Designing a nanobody against a Rathayibacter DUF3168 protein

A leucine, flanked by serine and glycines on a strand, marks this site on a DUF3168 domain-containing protein from an unclassified Rathayibacter. Neighboring strands and a helix complete the surface.

Target: MAELLAEPDLVDGLIDWLPERLEQNGAKATVSGRVEDAPHVRIVDTGGTDTRDGVLVGQQITLECFGRTLTESSRLMRVSSALIRSLVGEDYLPGVIVYRVGSLGGGANSADQVTKRNRYTRTLVVDTRLTAL

Starting nanobody: QVQLQESGGGVVGPGGSLRLACAFSGRTESIFALAWFRQTPGEERDFVAAISWSYGFTSYGDFVEGRFTITRDNAKNTVNLQMNFLKPEDTADYYCAAQLDEDDDDEYKYWGQGTQVTVSS

All structures and binding effects here are computed predictions, not measurements. Numbering runs sequentially along each chain, without an antibody scheme. Changes always belong to the binder, and each round is compared with the current lead, initially the starting nanobody.

Round 1. In CDR2, S54 hydrogen-bonds to target R52, F57 covers target G47 to D50, G58 to Q60 and V125, and S59 touches target L104. Is predicted binding impaired by S54R, F57I and S59N?

Result: Yes, impaired. R54 forms a salt bridge with target D127 and N59 bonds to the target's L104 backbone, but I57 covers less surface. Losing the flat ring may outweigh those gains.

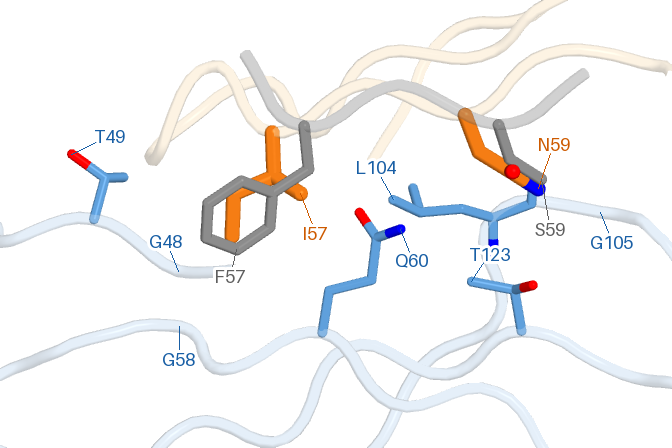
F57I and S59N near target G48, Q60, L104 and T123, with old side chains gray, new ones orange and target residues blue. The close-ups each come from a single predicted structure, whose polar contacts are dashed; only those that persist from model to model count as bonds in the text.

Round 2. F32 in CDR1 rests on target R100, G102 and V125, while S54 bonds to target R52. Do F32Y and S54F strengthen or weaken the modelled complex?

Result: They do neither. Y32 hydrogen-bonds to target R100 and D127, and F54 lies against target R52. Salt bridges to target R100 and R119 disappear while one to R52 forms, so the exchanges may cancel.

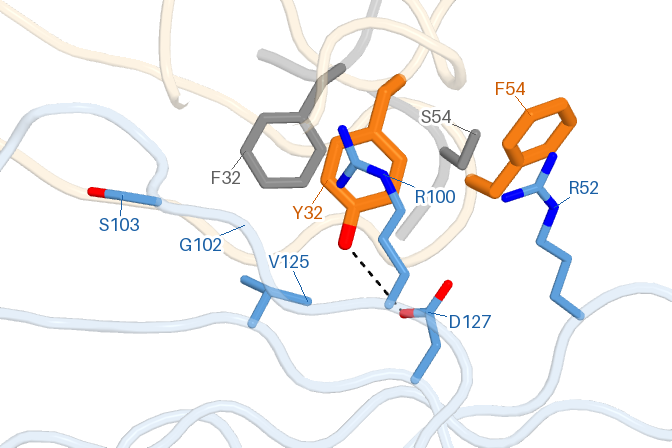
F32Y and S54F near target R52, R100 and D127.

Round 3. F32 contacts target R100, G102 and V125, and Y108 in CDR3 bonds to the target's L104 backbone. Would F32L with Y108V raise, lower or preserve predicted binding?

Result: Lower it sharply. L32 retains only target R100, and V108 makes no lasting contact. Valine lacks tyrosine's reach and hydroxyl, though either change could be responsible.

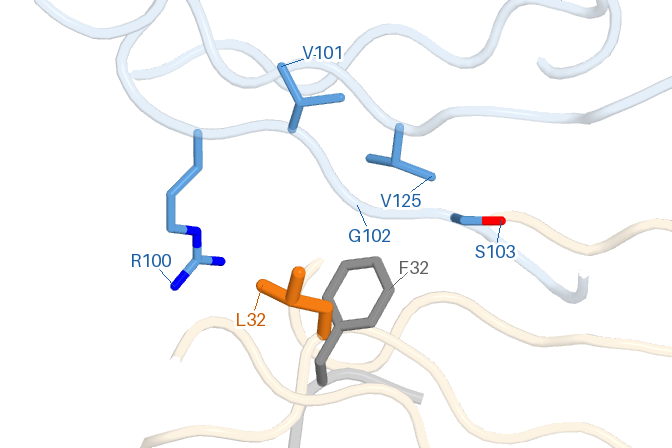
F32L near target R100, G102 and V125.

Round 4. F32 lies against target R100, G102 and V125, and S59 against target L104. What's the predicted binding verdict on F32S and S59N?

Result: Indifferent, with no real change. S32 only grazes target R100, while N59 bonds to target T123 and the L104 backbone, where binder Y108 loses its bond. The ring at 32 seems dispensable here, casting suspicion on Y108V in round 3.

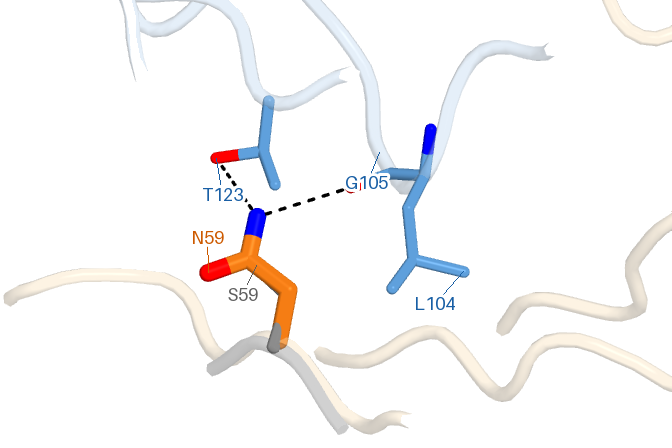
S59N near target L104, G105 and T123.

Round 5. S52 in CDR2 skims target L104, and F57 spans the strands around target G48 and G58. Is predicted binding preserved, improved or reduced following S52D and F57T?

Result: Greatly reduced. No reliable binding arrangement emerges, so new contacts are unknown. Small, polar threonine may be a poor substitute for the ring, but the aspartate's effect is not separated.

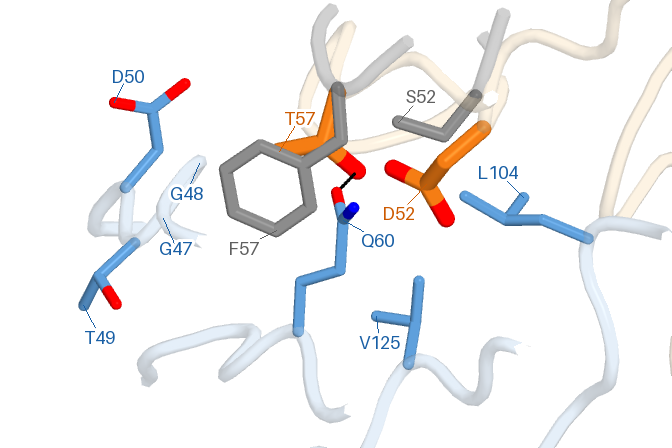
F57T and S52D near target G48, Q60, L104 and V125.

Round 6. F57 covers that same patch, and Q99 in CDR3 bonds to the target's S103 backbone. Is modelled binding impaired by F57V and Q99L?

Result: Yes, severely. The complex cannot be placed with confidence. Shrinking residue 57 while removing glutamine's hydrogen-bonding group may weaken both loops' hold.

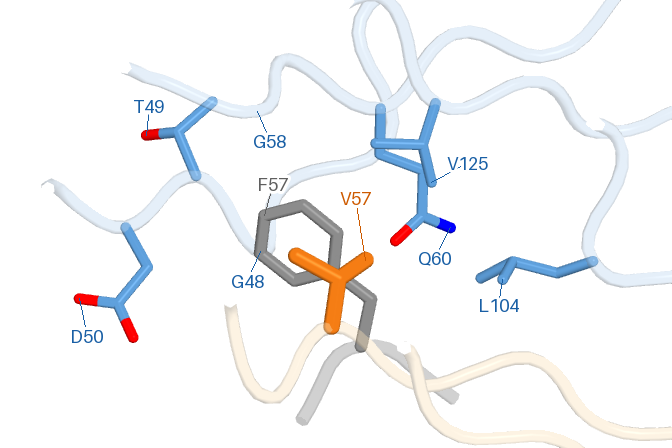
F57V near target G48, G58, Q60 and V125.

Round 7. With F57 across the target's strands and S59 against target L104, do F57V and S59N strengthen or weaken the predicted complex?

Result: They weaken it. V57 reaches only target G48, Q60 and L104, while N59 again bonds to the L104 backbone. Since round 4 tolerated S59N, valine is the likely cause. Glycines leave a flat, exposed surface that a ring should cover better than a branched side chain.

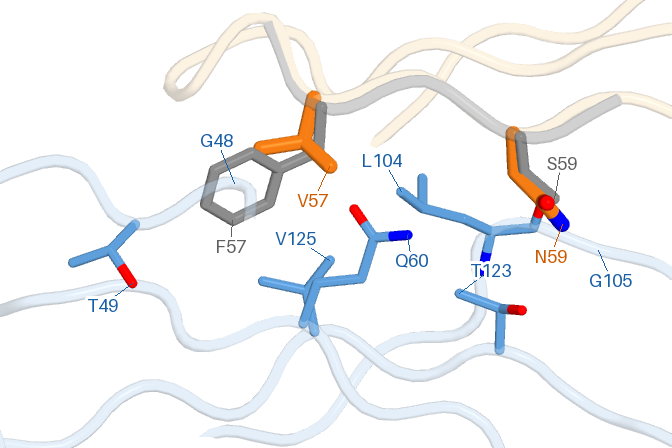
F57V and S59N near target G48, Q60, L104 and T123.

Round 8. In CDR3, Q99 bonds to the target's S103 backbone, and D106 touches S103 and forms a salt bridge with target R85. Would Q99F with D106F raise, lower or preserve computed binding?

Result: Raise it, and both join the current lead. F99 lies on target G102 and S103, while F106 nestles among target S81, R85, V101 to S103, R122 and L124. Burying this surface plausibly repays the lost polar bonds, though neither ring can be credited alone.

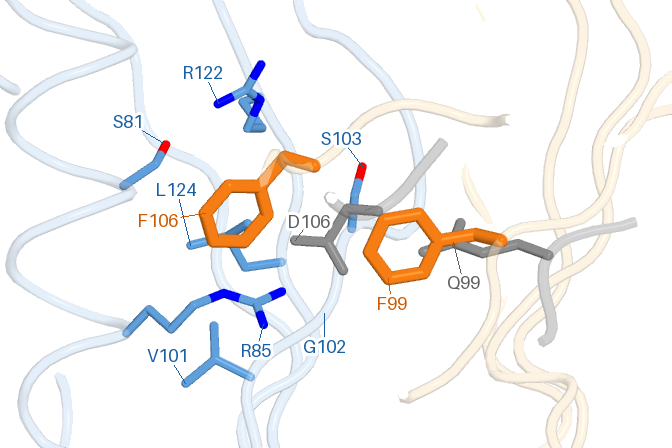
D106F and Q99F near target R85, G102, S103 and R122.

Round 9. S59 touches target L104, and F106 sits between target R85 and the strands. What's the modelled verdict on S59R and F106I?

Result: Indifferent, so the current lead stays. R59 contacts target L104 and T123, and I106 keeps all the ring's neighbors except target V101. An aliphatic side chain apparently serves about as well here.

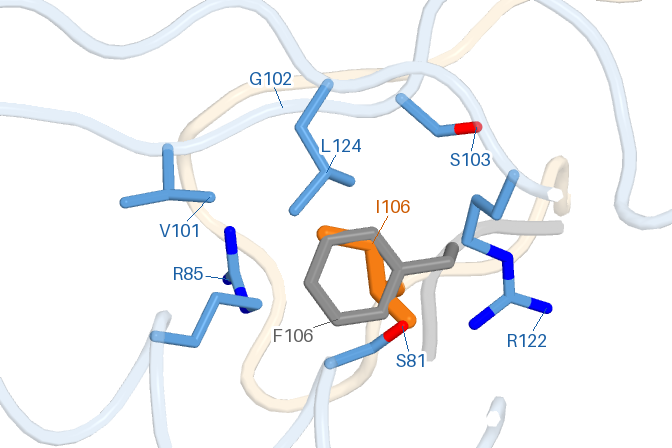
F106I near target R85, S103, R122 and L124.

Round 10. Y55 in CDR2 rests on target D50, G58 and V125 and bonds to target D127, while D103 in CDR3 brushes target R85. Is expected binding preserved, improved or reduced following Y55N and D103N?

Result: Preserved. Both asparagines make only glancing contact. A new bond from binder S54 to target R100 may compensate, but the contacts do not fully explain why losing tyrosine costs so little.

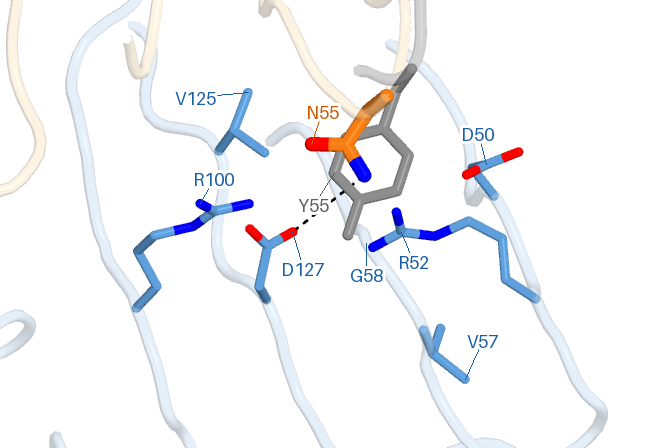
Y55N near target D50, G58, V125 and D127.

Round 11. A33 in CDR1 lightly touches target S103 and L104, and S52 skims target L104 and V125. Is predicted binding impaired by A33S and S52D?

Result: Not at all; it's enhanced, and both are carried forward. S33 bonds to the target's S103 backbone, and D52 settles against target V125. Binder S54 and S59 gain bonds to target R100 and the L104 backbone, respectively. Small polar groups may suit this exposed backbone, although the changes share the credit. Tolerance of D52 also points toward F57T as round 5's problem.

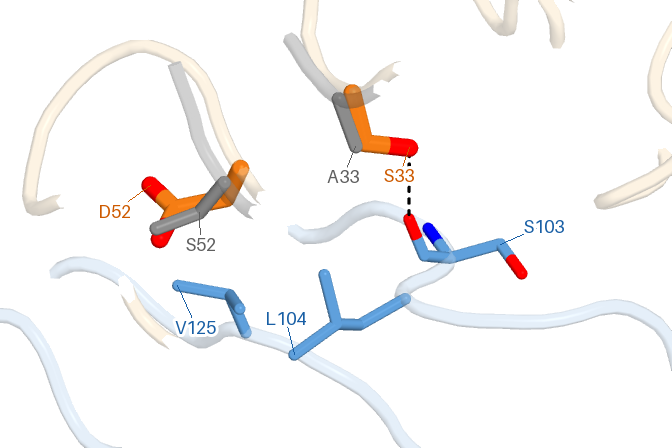
A33S and S52D near target S103, L104 and V125.

Round 12. T58 in CDR2 bonds through its backbone to target Q60, and F106 fills the space by target R85 and R122. Do T58L and F106G strengthen or weaken the computed complex?

Result: They do neither, and are not adopted. L58 keeps the backbone bond. The backbones of binder G106 and D104 bond to target S103 and R85, respectively. Glycine's flexibility may let these bonds replace the ring's packing.

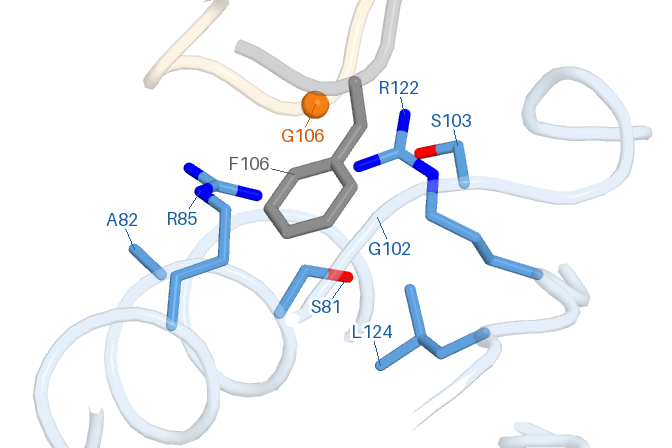
F106G near target R85, S103 and R122.

Round 13. A50 in CDR2 sits against target L104. Y108 now bonds to the target's S103 and G105 backbone and rests on target G105 and G106. Would A50L with Y108P raise, lower or preserve predicted binding?

Result: Lower it drastically, leaving no dependable model of the complex. Leucine may crowd target L104, while proline removes the tyrosine's contacts and constrains the loop. Either could contribute.

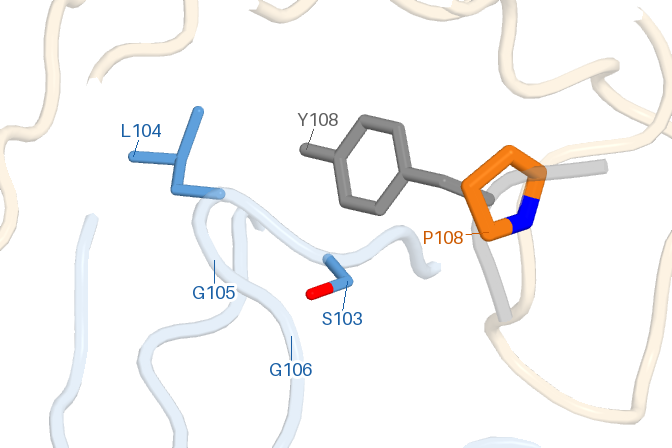
Y108P near target S103, L104, G105 and G106.

Round 14. F57 covers the patch around target G58, S59 bonds to the target's L104 backbone, and F106 lies by target R85. What's the predicted verdict on F57G, S59G and F106Y?

Result: Strongly unfavorable, with much weaker binding and no trustworthy placement. Stripping the side chain from 57 fits the earlier losses there, but the other changes cannot be cleared.

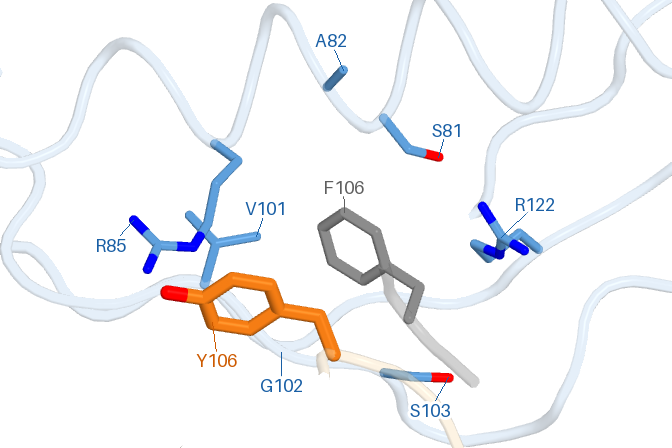
F106Y laid onto the earlier design's pose, near target R85, S103 and R122.

Round 15. T58 bonds to target Q60 through its backbone, F106 sits by target R85 and R122, and K109 in CDR3 has no lasting target contact. Is modelled binding preserved, improved or reduced following T58L, F106G and K109H?

Result: Improved, and all three are kept. L58 retains its bond, and binder G106 bonds through its backbone to target S103 and R122. Binder D104 bonds to target R85, and framework E44 to target Y120. Only K109H distinguishes this from round 12, yet H109 makes no steady contact, so any benefit is presumably indirect and the contacts do not explain it.

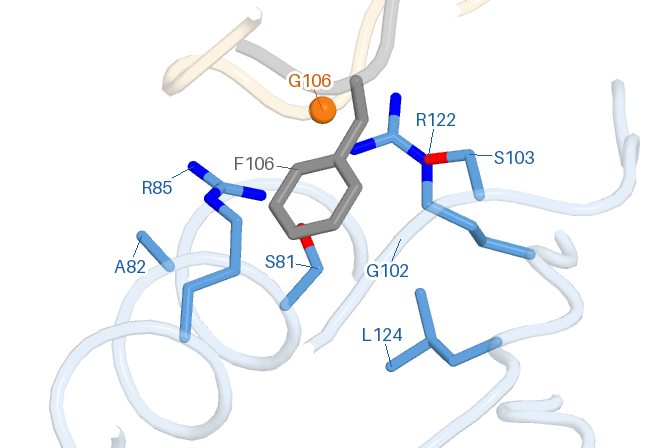
F106G near target R85, S103, R122 and L124.

The best design overall carries A33S, S52D, T58L, Q99F, D106G and K109H. Its modelled interface is confident, and its predicted binding is far better than the starting nanobody's.

Final nanobody: QVQLQESGGGVVGPGGSLRLACAFSGRTESIFSLAWFRQTPGEERDFVAAIDWSYGFLSYGDFVEGRFTITRDNAKNTVNLQMNFLKPEDTADYYCAAFLDEDDDGEYHYWGQGTQVTVSS

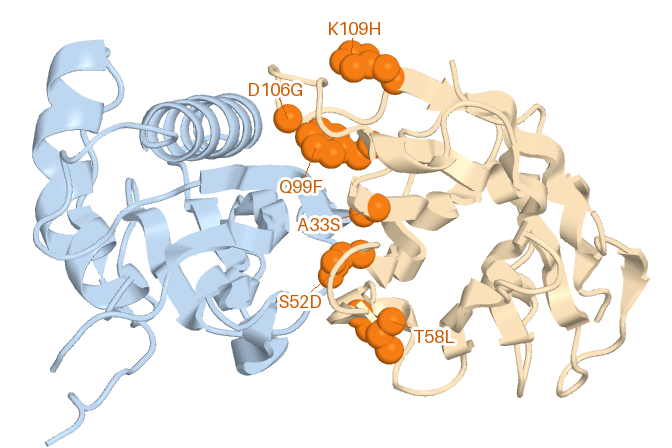
The final complex, with the target pale blue, the binder pale orange and side chains that differ from the start as orange spheres.

What does this target want from a binder? The predictions favor a broad ring at binder 57, over the flat patch around target G58 and Q60, and tyrosine at binder 108, along target S103 to G105. Every design replacing either fared worse, though always with other changes present. They also favor F99 over target G102 and S103, and the polar pair S33 and D52, with S33 bonding to the target's backbone.

Binder 106 accepts either hydrophobic packing or a glycine offering backbone bonds, the latter doing best alongside H109. Positions 32, 54, 55 and 59 tolerate some substitution. The predictions argue against small or branched residues at 57 and valine or proline at 108, and, less certainly, against extra bulk at binder 50 beside target L104.